# Editing a nanobody against a GST N-terminal domain-containing protein

Our target is a GST N-terminal domain-containing protein from a Clostridia bacterium.

Here is the target sequence: MLKLYGTTACPSCRRVLEFARKHNIEVEEKDISTDEQSVKEVLEIGGKRQVPLLVDESANISMYESEEIIDYLKQKYVKEDSLLD

And here is the starting nanobody, our first reference, numbered sequentially along its chain: QVQLQESGGGLVQAGGSLRLSCAVSGITISSYNMYWYRQAPGKQRELVAIIFRSGYIVYADSAKGRFTISRDNTKNTVYLQMDNLKPEDTAVYYCNAGYSYLDYWGQGTQVTVSS

Modelled complex:
């Protein structure tokens, strides 16, 4: 399960979500502007109130930084067949 | 021809340390995201650590505080320093280089941690 913590006002968060949508990568969105529990989760998982934060539960990793998040998703979740469009 | 060759595995007592190396030829590691994975018998392969092309580093929860990934671009080699080893760290450790849709894998090196 992939989770992305973010806000709608965050350009970096939008870039990650648009990449995921383009490549049909399912991501559960957690909006920290509207959900106090999500704020607590970002702090516990990442150690700071910062977005975007990606959590990949299947790999037991989390990461900040939209550029690295996109690189990670590209390497692990974008398949060669998506390039045949 | 791209080759990734892991070394440095072996038998070590719990609490000990090992340094794994991944010597790479055929590609320049600074242009790739470099990964360490491990696979214990009967388990799925799991991610241990990443060093991105930018130098940004990510660890799996099981590795945080005990393992350190690094690279030496002049030797085209990636390392995994493993400290305070535990029996649950017993696995075959694999090096992986990722570029867009391409993956390159090594053959693995066995790490066995005895109690």
């Amino acid at each position: 399960m992939l989770k992305l913590y973010g806000t709608t006002a965050c350009p970096s968060c939008r870039r990650v979500l648009e990449f995921a949508r383009k490549h049909n990568i399912e991501v559960e969105e957690k909006d920290i502007s509207t959900d106090e529990q999500s704020v607590k989760e970002v702090l516990e998982i990442g150690g700071k109130r910062q977005v975007p934060l990606l959590v990949d539960e299947s790999a037991n990793i989390s990461m900040y930084e939209s550029e690295e998040i996109i690189d990670y998703l590209k390497q692990k979740y974008v398949k060669e067949d998506s390039l045949l469009d | 021809q791209v080759q990734l060759q892991e070394s440095g595995g072996g038998l070590v007592q719990a609490g000990g340390s090992l340094r794994l190396s991944c010597a790479v030829s055929g590609i320049t590691i600074s242009s790739y995201n470099m990964y360490w994975y491990r696979q214990a018998p009967g388990k799925q392969r799991e991610l241990v650590a990443i060093i991105f092309r930018s130098g940004y580093i990510v660890y799996a929860d099981s590795a945080k505080g005990r393992f350190t990934i690094s690279r030496d671009n002049t030797k085209n080699t990636v390392y995994l320093q493993m400290d305070n080893l535990k029996p649950e760290d017993t696995a075959v450790y694999y090096c992986n280089a990722g570029y867009s849709y391409l993956d390159y894998w090594g053959q693995g090196t066995q790490v066995t941690v005895s109690s």

Every structure and every change in binding you will see comes from computer prediction, with nothing measured at the bench.

## Tryptophan in place of Tyr56, glycine in place of Ser100

We begin in two binder loops. Tyr56, in CDR2, hydrogen-bonds to the backbone of the target's Tyr64 and rests against Glu65 and Glu68. Ser100, in CDR3, makes a backbone hydrogen bond to the target's Gln75.

The binder bearing both edits is predicted to underperform the reference by a wide margin, and it finds no dependable docked position. Tryptophan lacks tyrosine's hydroxyl and glycine may loosen CDR3, so either could be responsible.

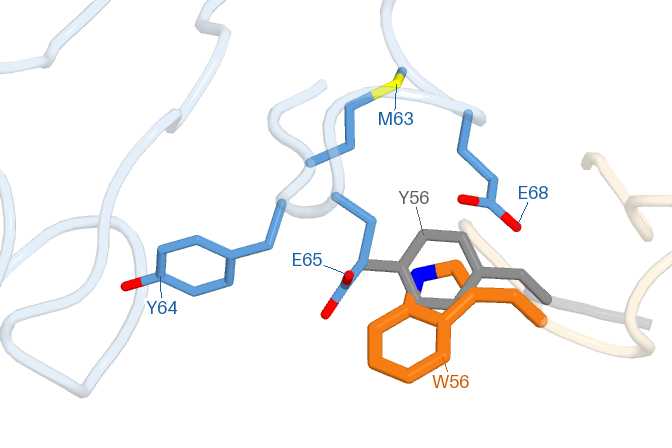
Tryptophan in place of Tyr56 near Tyr64, Glu65 and Glu68, with the old side chain gray, the new one orange and target residues blue. Each close-up shows one of several predicted models, with close polar atoms joined by dashes; the text follows the consensus of the predictions, so the two can differ.

## Histidine in place of Tyr59, aspartate in place of Gly98

Tyr59, in CDR2, only grazes the target's Ile61, and Gly98, in CDR3, only grazes its Gln75.

These edits leave predicted binding about unchanged, so we keep the reference. His59 stays peripheral, while Asp98 now leans on Gln75. The binder's Tyr37 gains a hydrogen bond to Gln75 and Ser100 loses one, which may be an even trade.

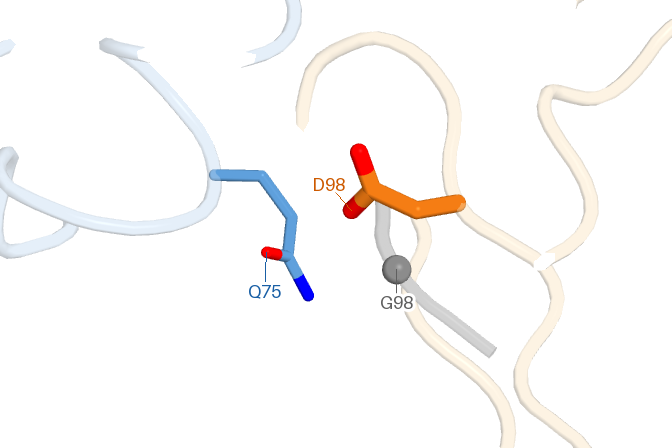
Aspartate in place of Gly98, with the target's Gln75.

## Aspartate in place of Asn33

Now to CDR1, where Asn33 brushes the target's Asp71 and Gln75. Aspartate has nearly the same shape but a negative charge.

Under this edit, the modelled interface becomes stronger, and we have a new reference. That is surprising, because Asp33 sits near the like charge of Asp71. Elsewhere, the binder's Tyr101 picks up the target's Lys74 and Val78, and Ser100 loses its hydrogen bond. The extra packing may help, but the local contacts don't explain the gain.

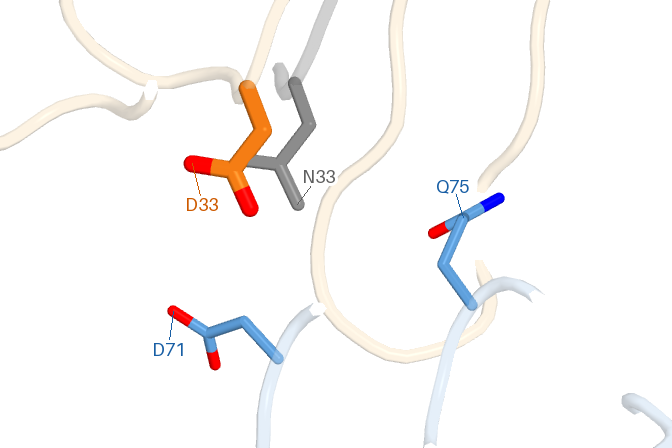
Aspartate in place of Asn33, with the target's Asp71 and Gln75.

## Tyrosine in place of Arg53

Arg53, in CDR2, forms a salt bridge with Asp71 on a target helix.

Tyrosine here yields a binder expected to grip far less firmly than the reference, and its placement becomes uncertain. A neutral ring cannot make that salt bridge, and it probably leaves the neighboring acids without a balancing charge.

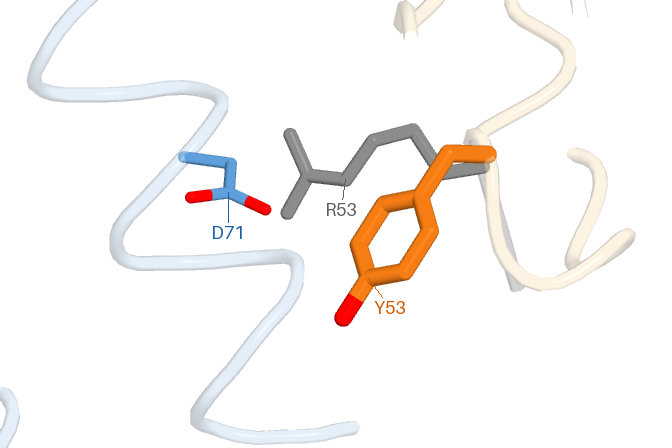
Tyrosine in place of Arg53, overlaid on the reference pose by the target's Asp71.

## Glutamate in place of Asp33, leucine in place of Tyr35

Both positions are in CDR1. Asp33 lies close to the target's Asp71, and Tyr35 rests on its Gln75.

The affinity forecast is a steep decline from the reference, with no reliable complex. Glutamate might push its charge nearer Asp71, and leucine gives up a broad aromatic face. We cannot separate the two effects.

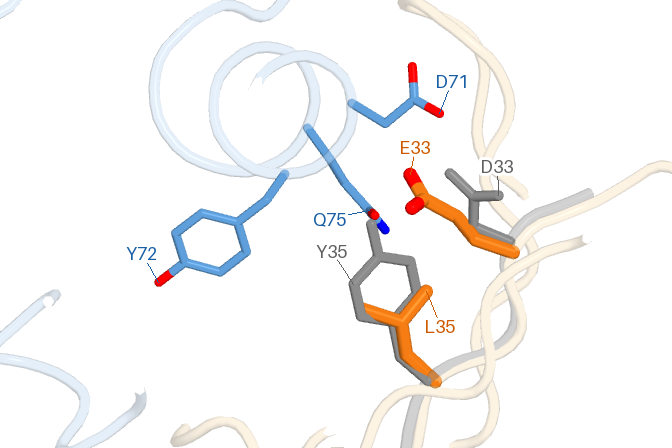
Glutamate in place of Asp33 and leucine in place of Tyr35, with the target's Asp71, Tyr72 and Gln75.

## Proline in place of Ile57, glutamate in place of Gly98

Ile57, in CDR2, has no lasting contact with the target, and Gly98 just skims the target's Gln75.

Compared with the reference, this pair produces much looser predicted binding and no settled arrangement. Proline could distort the backbone between two contact residues, the binder's Tyr56 and Val58. Glutamate could also be too long, although the shorter aspartate was tolerated in an earlier pair.

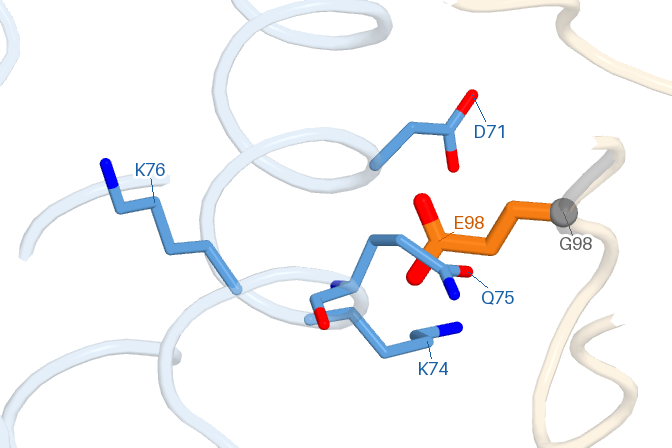
Glutamate in place of Gly98, overlaid on the reference pose near the target's Asp71, Lys74, Gln75 and Lys76.

## Alanine in place of Val58, histidine in place of Tyr101

Val58, in CDR2, lies against Ile61 and Met63 on a target strand. Tyr101, in CDR3, touches the target's Lys74, Val78 and Leu83.

The binder bearing these smaller residues outperforms the reference in the prediction, and both edits go forward. Ala58 keeps only Ile61. His101 keeps Leu83 and trades its other partners for Glu80, while the binder's Tyr99 gains a backbone hydrogen bond to Gln75. Less bulk may let the loops settle more comfortably, but neither edit can claim the credit alone.

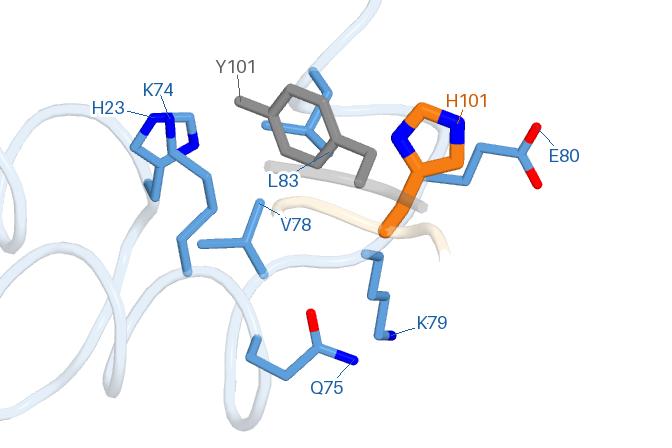
Histidine in place of Tyr101, with target residues including Lys74, Val78, Glu80 and Leu83.

## Leucine in place of Phe52

Look next at Phe52, in CDR2. Its ring touches the target's Met63 on the strand, and Glu68, Asp71 and Tyr72 on the helix.

Leucine sharply weakens predicted binding, leaving no credible docking, so the reference stands. Leucine is hydrophobic too, which suggests that this spot needs the size and flatness of a ring spanning strand and helix.

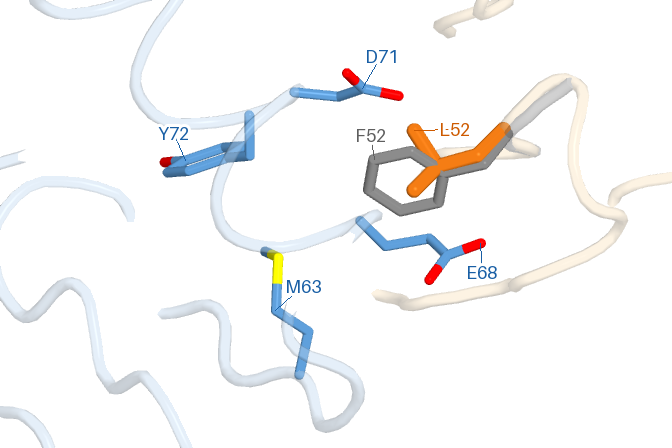
Leucine in place of Phe52, overlaid on the reference pose among the target's Met63, Glu68, Asp71 and Tyr72.

## Aspartate in place of Arg53, lysine in place of Tyr56

Arg53 pairs with the target's Asp71. Tyr56 covers the target from Met63 to Glu65, along with Glu68, and hydrogen-bonds to the Tyr64 backbone.

Under these edits, the computed interface becomes far weaker than the reference's, and the binder has no clear seat. Aspartate presumably turns attraction into repulsion. Lysine might suit the nearby glutamates, but it cannot reproduce a ring's packing.

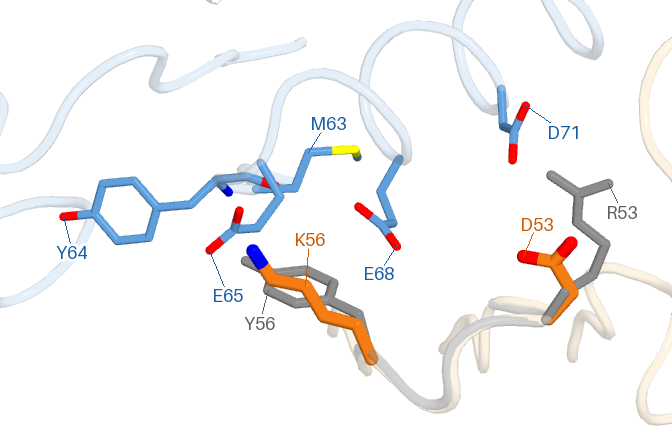
Aspartate in place of Arg53 and lysine in place of Tyr56, overlaid on the reference pose near the target's Tyr64, Glu68 and Asp71.

## Tryptophan in place of both Arg53 and Tyr56

We stay with the same two residues, one bridging to the target's Asp71 and the other bonded to its Tyr64 backbone.

Two tryptophans yield a binder predicted to grip much less firmly than the reference, again without a trustworthy structure. Added aromatic surface apparently cannot make up for the lost charge and hydroxyl, though we haven't seen Tyr56 edited alone.

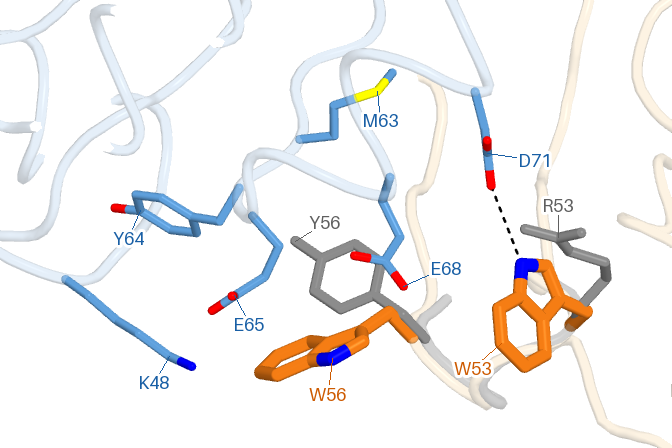
Tryptophan in place of Arg53 and Tyr56, with target residues including Tyr64, Glu68 and Asp71.

## Lysine in place of Asp33, valine in place of Ile50

Asp33 neighbors the target's Asp71, while Ile50, in CDR2, nestles against its Ile61 and Tyr72.

Predicted affinity falls far below the reference, and the docking is unresolved. You might expect lysine to pair with Asp71, but it may crowd the binder's Arg53 instead. Alternatively, the shorter valine may leave a hydrophobic gap.

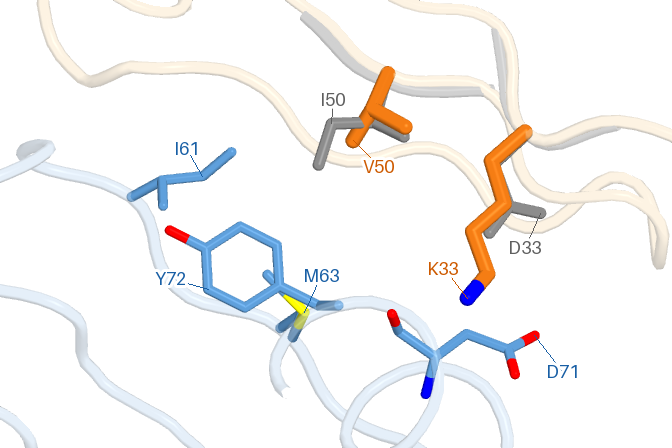
Lysine in place of Asp33 and valine in place of Ile50, overlaid on the reference pose near the target's Ile61, Asp71 and Tyr72.

## Leucine in place of Gly98, asparagine in place of Ser100

Back in CDR3, Gly98 scarcely reaches the target's Gln75, and Ser100 lightly brushes Lys74, Gln75 and Leu83.

This pair produces looser modelled binding than the reference. Leu98 presses on Gln75, and Asn100 makes a backbone hydrogen bond to it. The binder's Tyr35 and Tyr37 reach the target's Lys76, and its Lys64 bonds to the target's Ser62. But Tyr56 loses Met63, and Tyr99 loses its bond to Gln75. The binder may have shifted into a poorer fit.

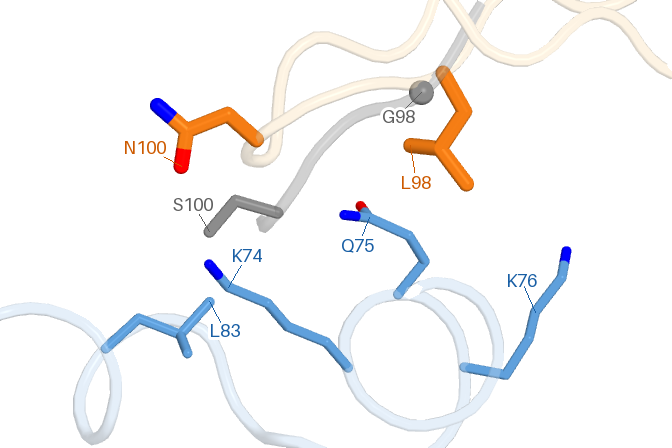
Leucine in place of Gly98 and asparagine in place of Ser100, with the target's Lys74, Gln75, Lys76 and Leu83.

## Glutamine in place of Ser100

This variant changes only Ser100, with its glancing contacts to the target's Lys74, Gln75 and Leu83.

The binder bearing glutamine is predicted to perform much like the reference, which we retain. Gln100 now lies against Lys74. The position seems to have room for a longer polar side chain, with little to gain from it.

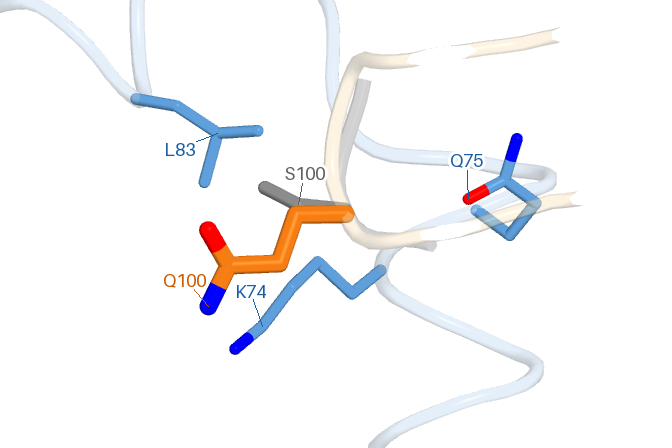
Glutamine in place of Ser100, with the target's Lys74, Gln75 and Leu83.

## Lysine in place of Ile50, arginine in place of Ser54

Ile50 sits against the target's Ile61 and Tyr72. Ser54, also in CDR2, hydrogen-bonds to the target's Glu68.

These edits greatly weaken predicted binding, and no convincing complex emerges. Positive charges sound attractive for an acidic helix, but lysine would land in a hydrophobic patch, and arginine may overshoot the short gap that serine bridges.

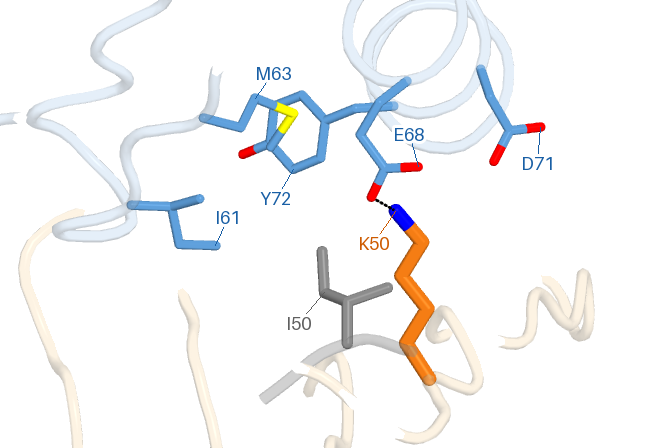
Lysine in place of Ile50, with the target's Ile61, Met63, Glu68, Asp71 and Tyr72.

## Proline in place of both Phe52 and Arg53

These neighbors supply the ring between the target's Met63 and Tyr72, and the salt bridge to its Asp71.

With two prolines, the modelled interface becomes much weaker than the reference's and loses any definite geometry. Ring and charge vanish together, and consecutive prolines probably reshape CDR2 as well.

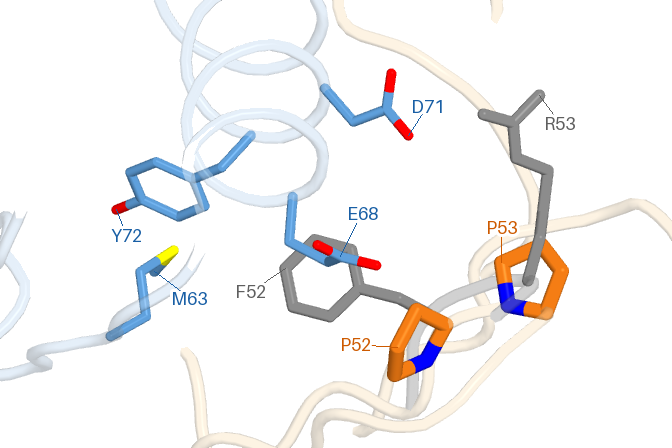
Proline in place of Phe52 and Arg53, overlaid on the reference pose near the target's Met63, Glu68, Asp71 and Tyr72.

## Leucine in place of Gly98

Here we change Gly98 alone, at the fringe of the target's Gln75.

Leucine yields a binder expected to grip less firmly than the reference. As before, it presses on Gln75, contacts appear with the target's Lys76 and Ser62, and the binder's Tyr99 loses its hydrogen bond. So leucine is enough to cause a decline without Asn100. Since aspartate was tolerated in its pair, hydrophobic bulk beside polar Gln75 may be the trouble.

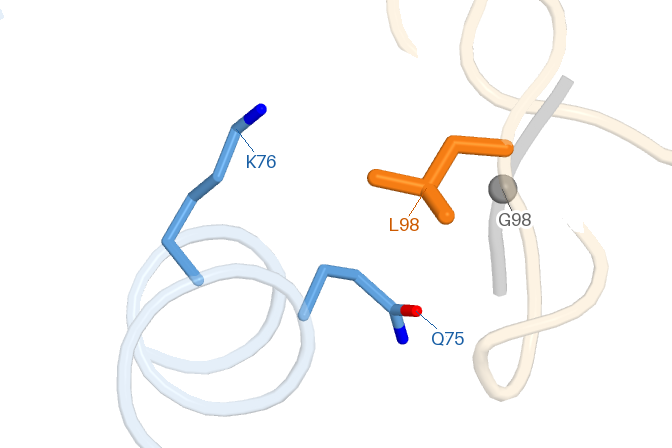
Leucine in place of Gly98, with the target's Gln75 and Lys76.

## Asparagine in place of Asp103

Asp103, in CDR3, makes only faint contact with the target's Gln75.

Computed affinity shows no real departure from the reference, so we move on without this edit. Asn103 is equally marginal, suggesting that the charge matters little. The binder's Tyr99 loses its bond to Gln75 and His101 leaves the target's Glu80, at no evident cost.

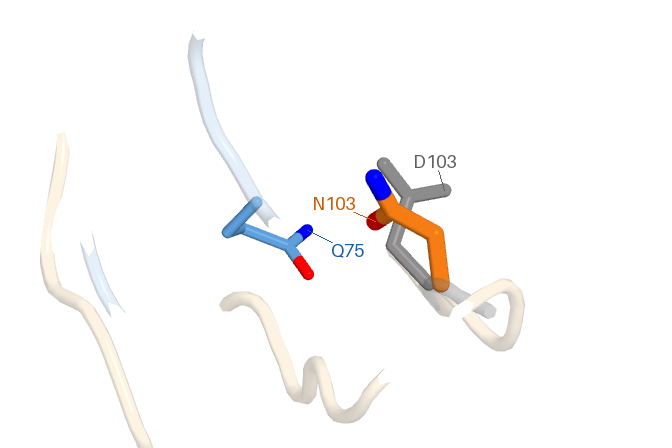
Asparagine in place of Asp103, with the target's Gln75.

## Proline in place of Ser54

Ser54, you will recall, hydrogen-bonds to the target's Glu68.

Proline produces far looser predicted binding than the reference, with the binder's position left in doubt. It has neither a hydroxyl nor a backbone NH to offer, and it constrains the turn. Either the lost bond or the altered loop could explain this.

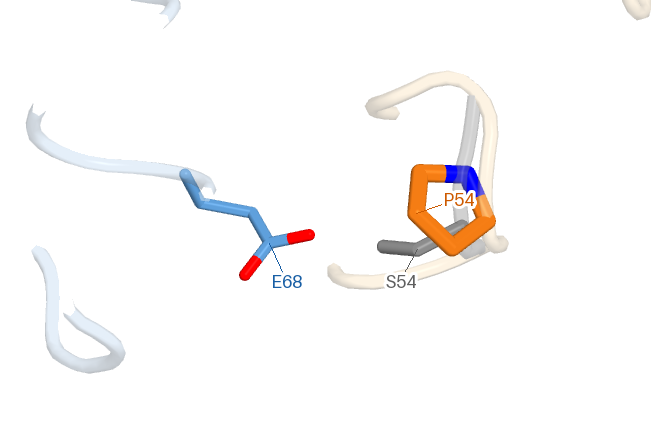
Proline in place of Ser54, with the target's Glu68.

## Tryptophan in place of Tyr35, serine in place of Asp103

Tyr35, in CDR1, rests on the target's Gln75, which Asp103 hardly reaches.

The binder bearing both edits is predicted to outperform the reference, and it takes over. Trp35 covers the target's Tyr72 as well as Gln75, while Ser103 stays at the margin. The binder's Ala58 gains Met63, and Tyr99 loses its hydrogen bond. The larger ring is a plausible cause, but no variant isolates it.

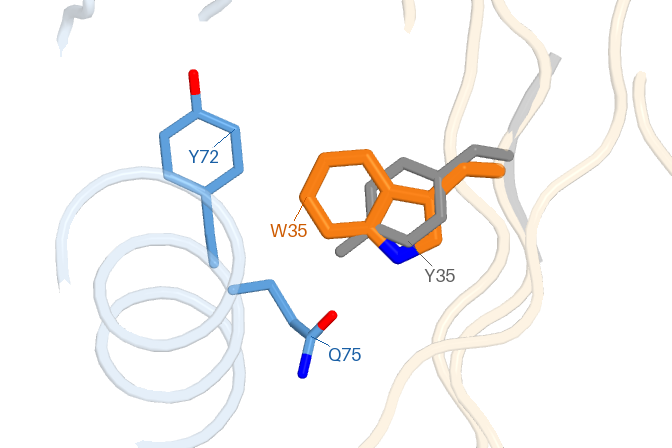
Tryptophan in place of Tyr35, with the target's Tyr72 and Gln75.

## What this target wants from a binder

That variant is our best overall, carrying Asp33, Trp35, Ala58, His101 and Ser103. Its predicted binding is far better than the starting design's, and its interface is modelled with confidence.

Here is its sequence: QVQLQESGGGLVQAGGSLRLSCAVSGITISSYDMWWYRQAPGKQRELVAIIFRSGYIAYADSAKGRFTISRDNTKNTVYLQMDNLKPEDTAVYYCNAGYSHLSYWGQGTQVTVSS

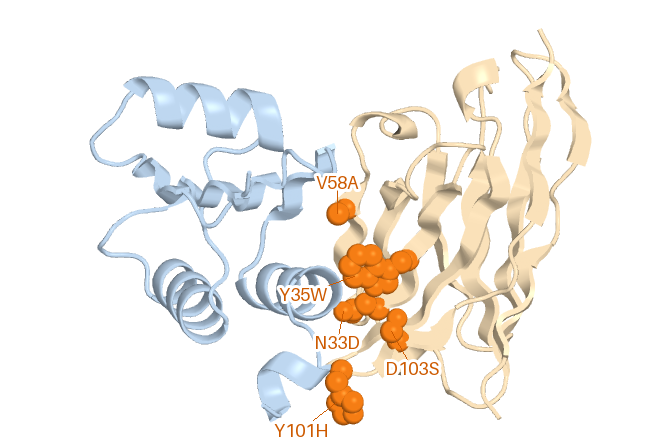
The final complex, with the target pale blue, the binder pale orange and side chains that differ from the start as orange spheres.

The predictions favor a binder that covers both the target's strand, around Ile61 and Met63, and its helix, from Glu68 to Gln75. CDR2 does much of the work. Keep the aromatic Phe52 spanning the two, hydrophobic Ile50 against Ile61 and Tyr72, small polar Ser54 at Glu68, and Tyr56 at the Tyr64 backbone. Keep Arg53 too: every variant replacing it fares badly, although its salt bridge to Asp71 is not among the final model's contacts.

Around that core, the best design has a large ring at binder position 35, a small side chain at 58 and histidine at 101, all introduced in paired edits. Aspartate at 33 is favored by itself, despite the nearby like charge. From the framework, Leu47 and Asp61 meet the target's Ile61 and Asn60, while the backbone of Ser100 and Leu102 holds its Gln75. Positions 100 and 103 tolerate some other polar side chains.

Finally, the predictions argue against prolines in CDR2, leucine at 52 or 98, and giving up close packing just to aim more positive charge at this acidic surface.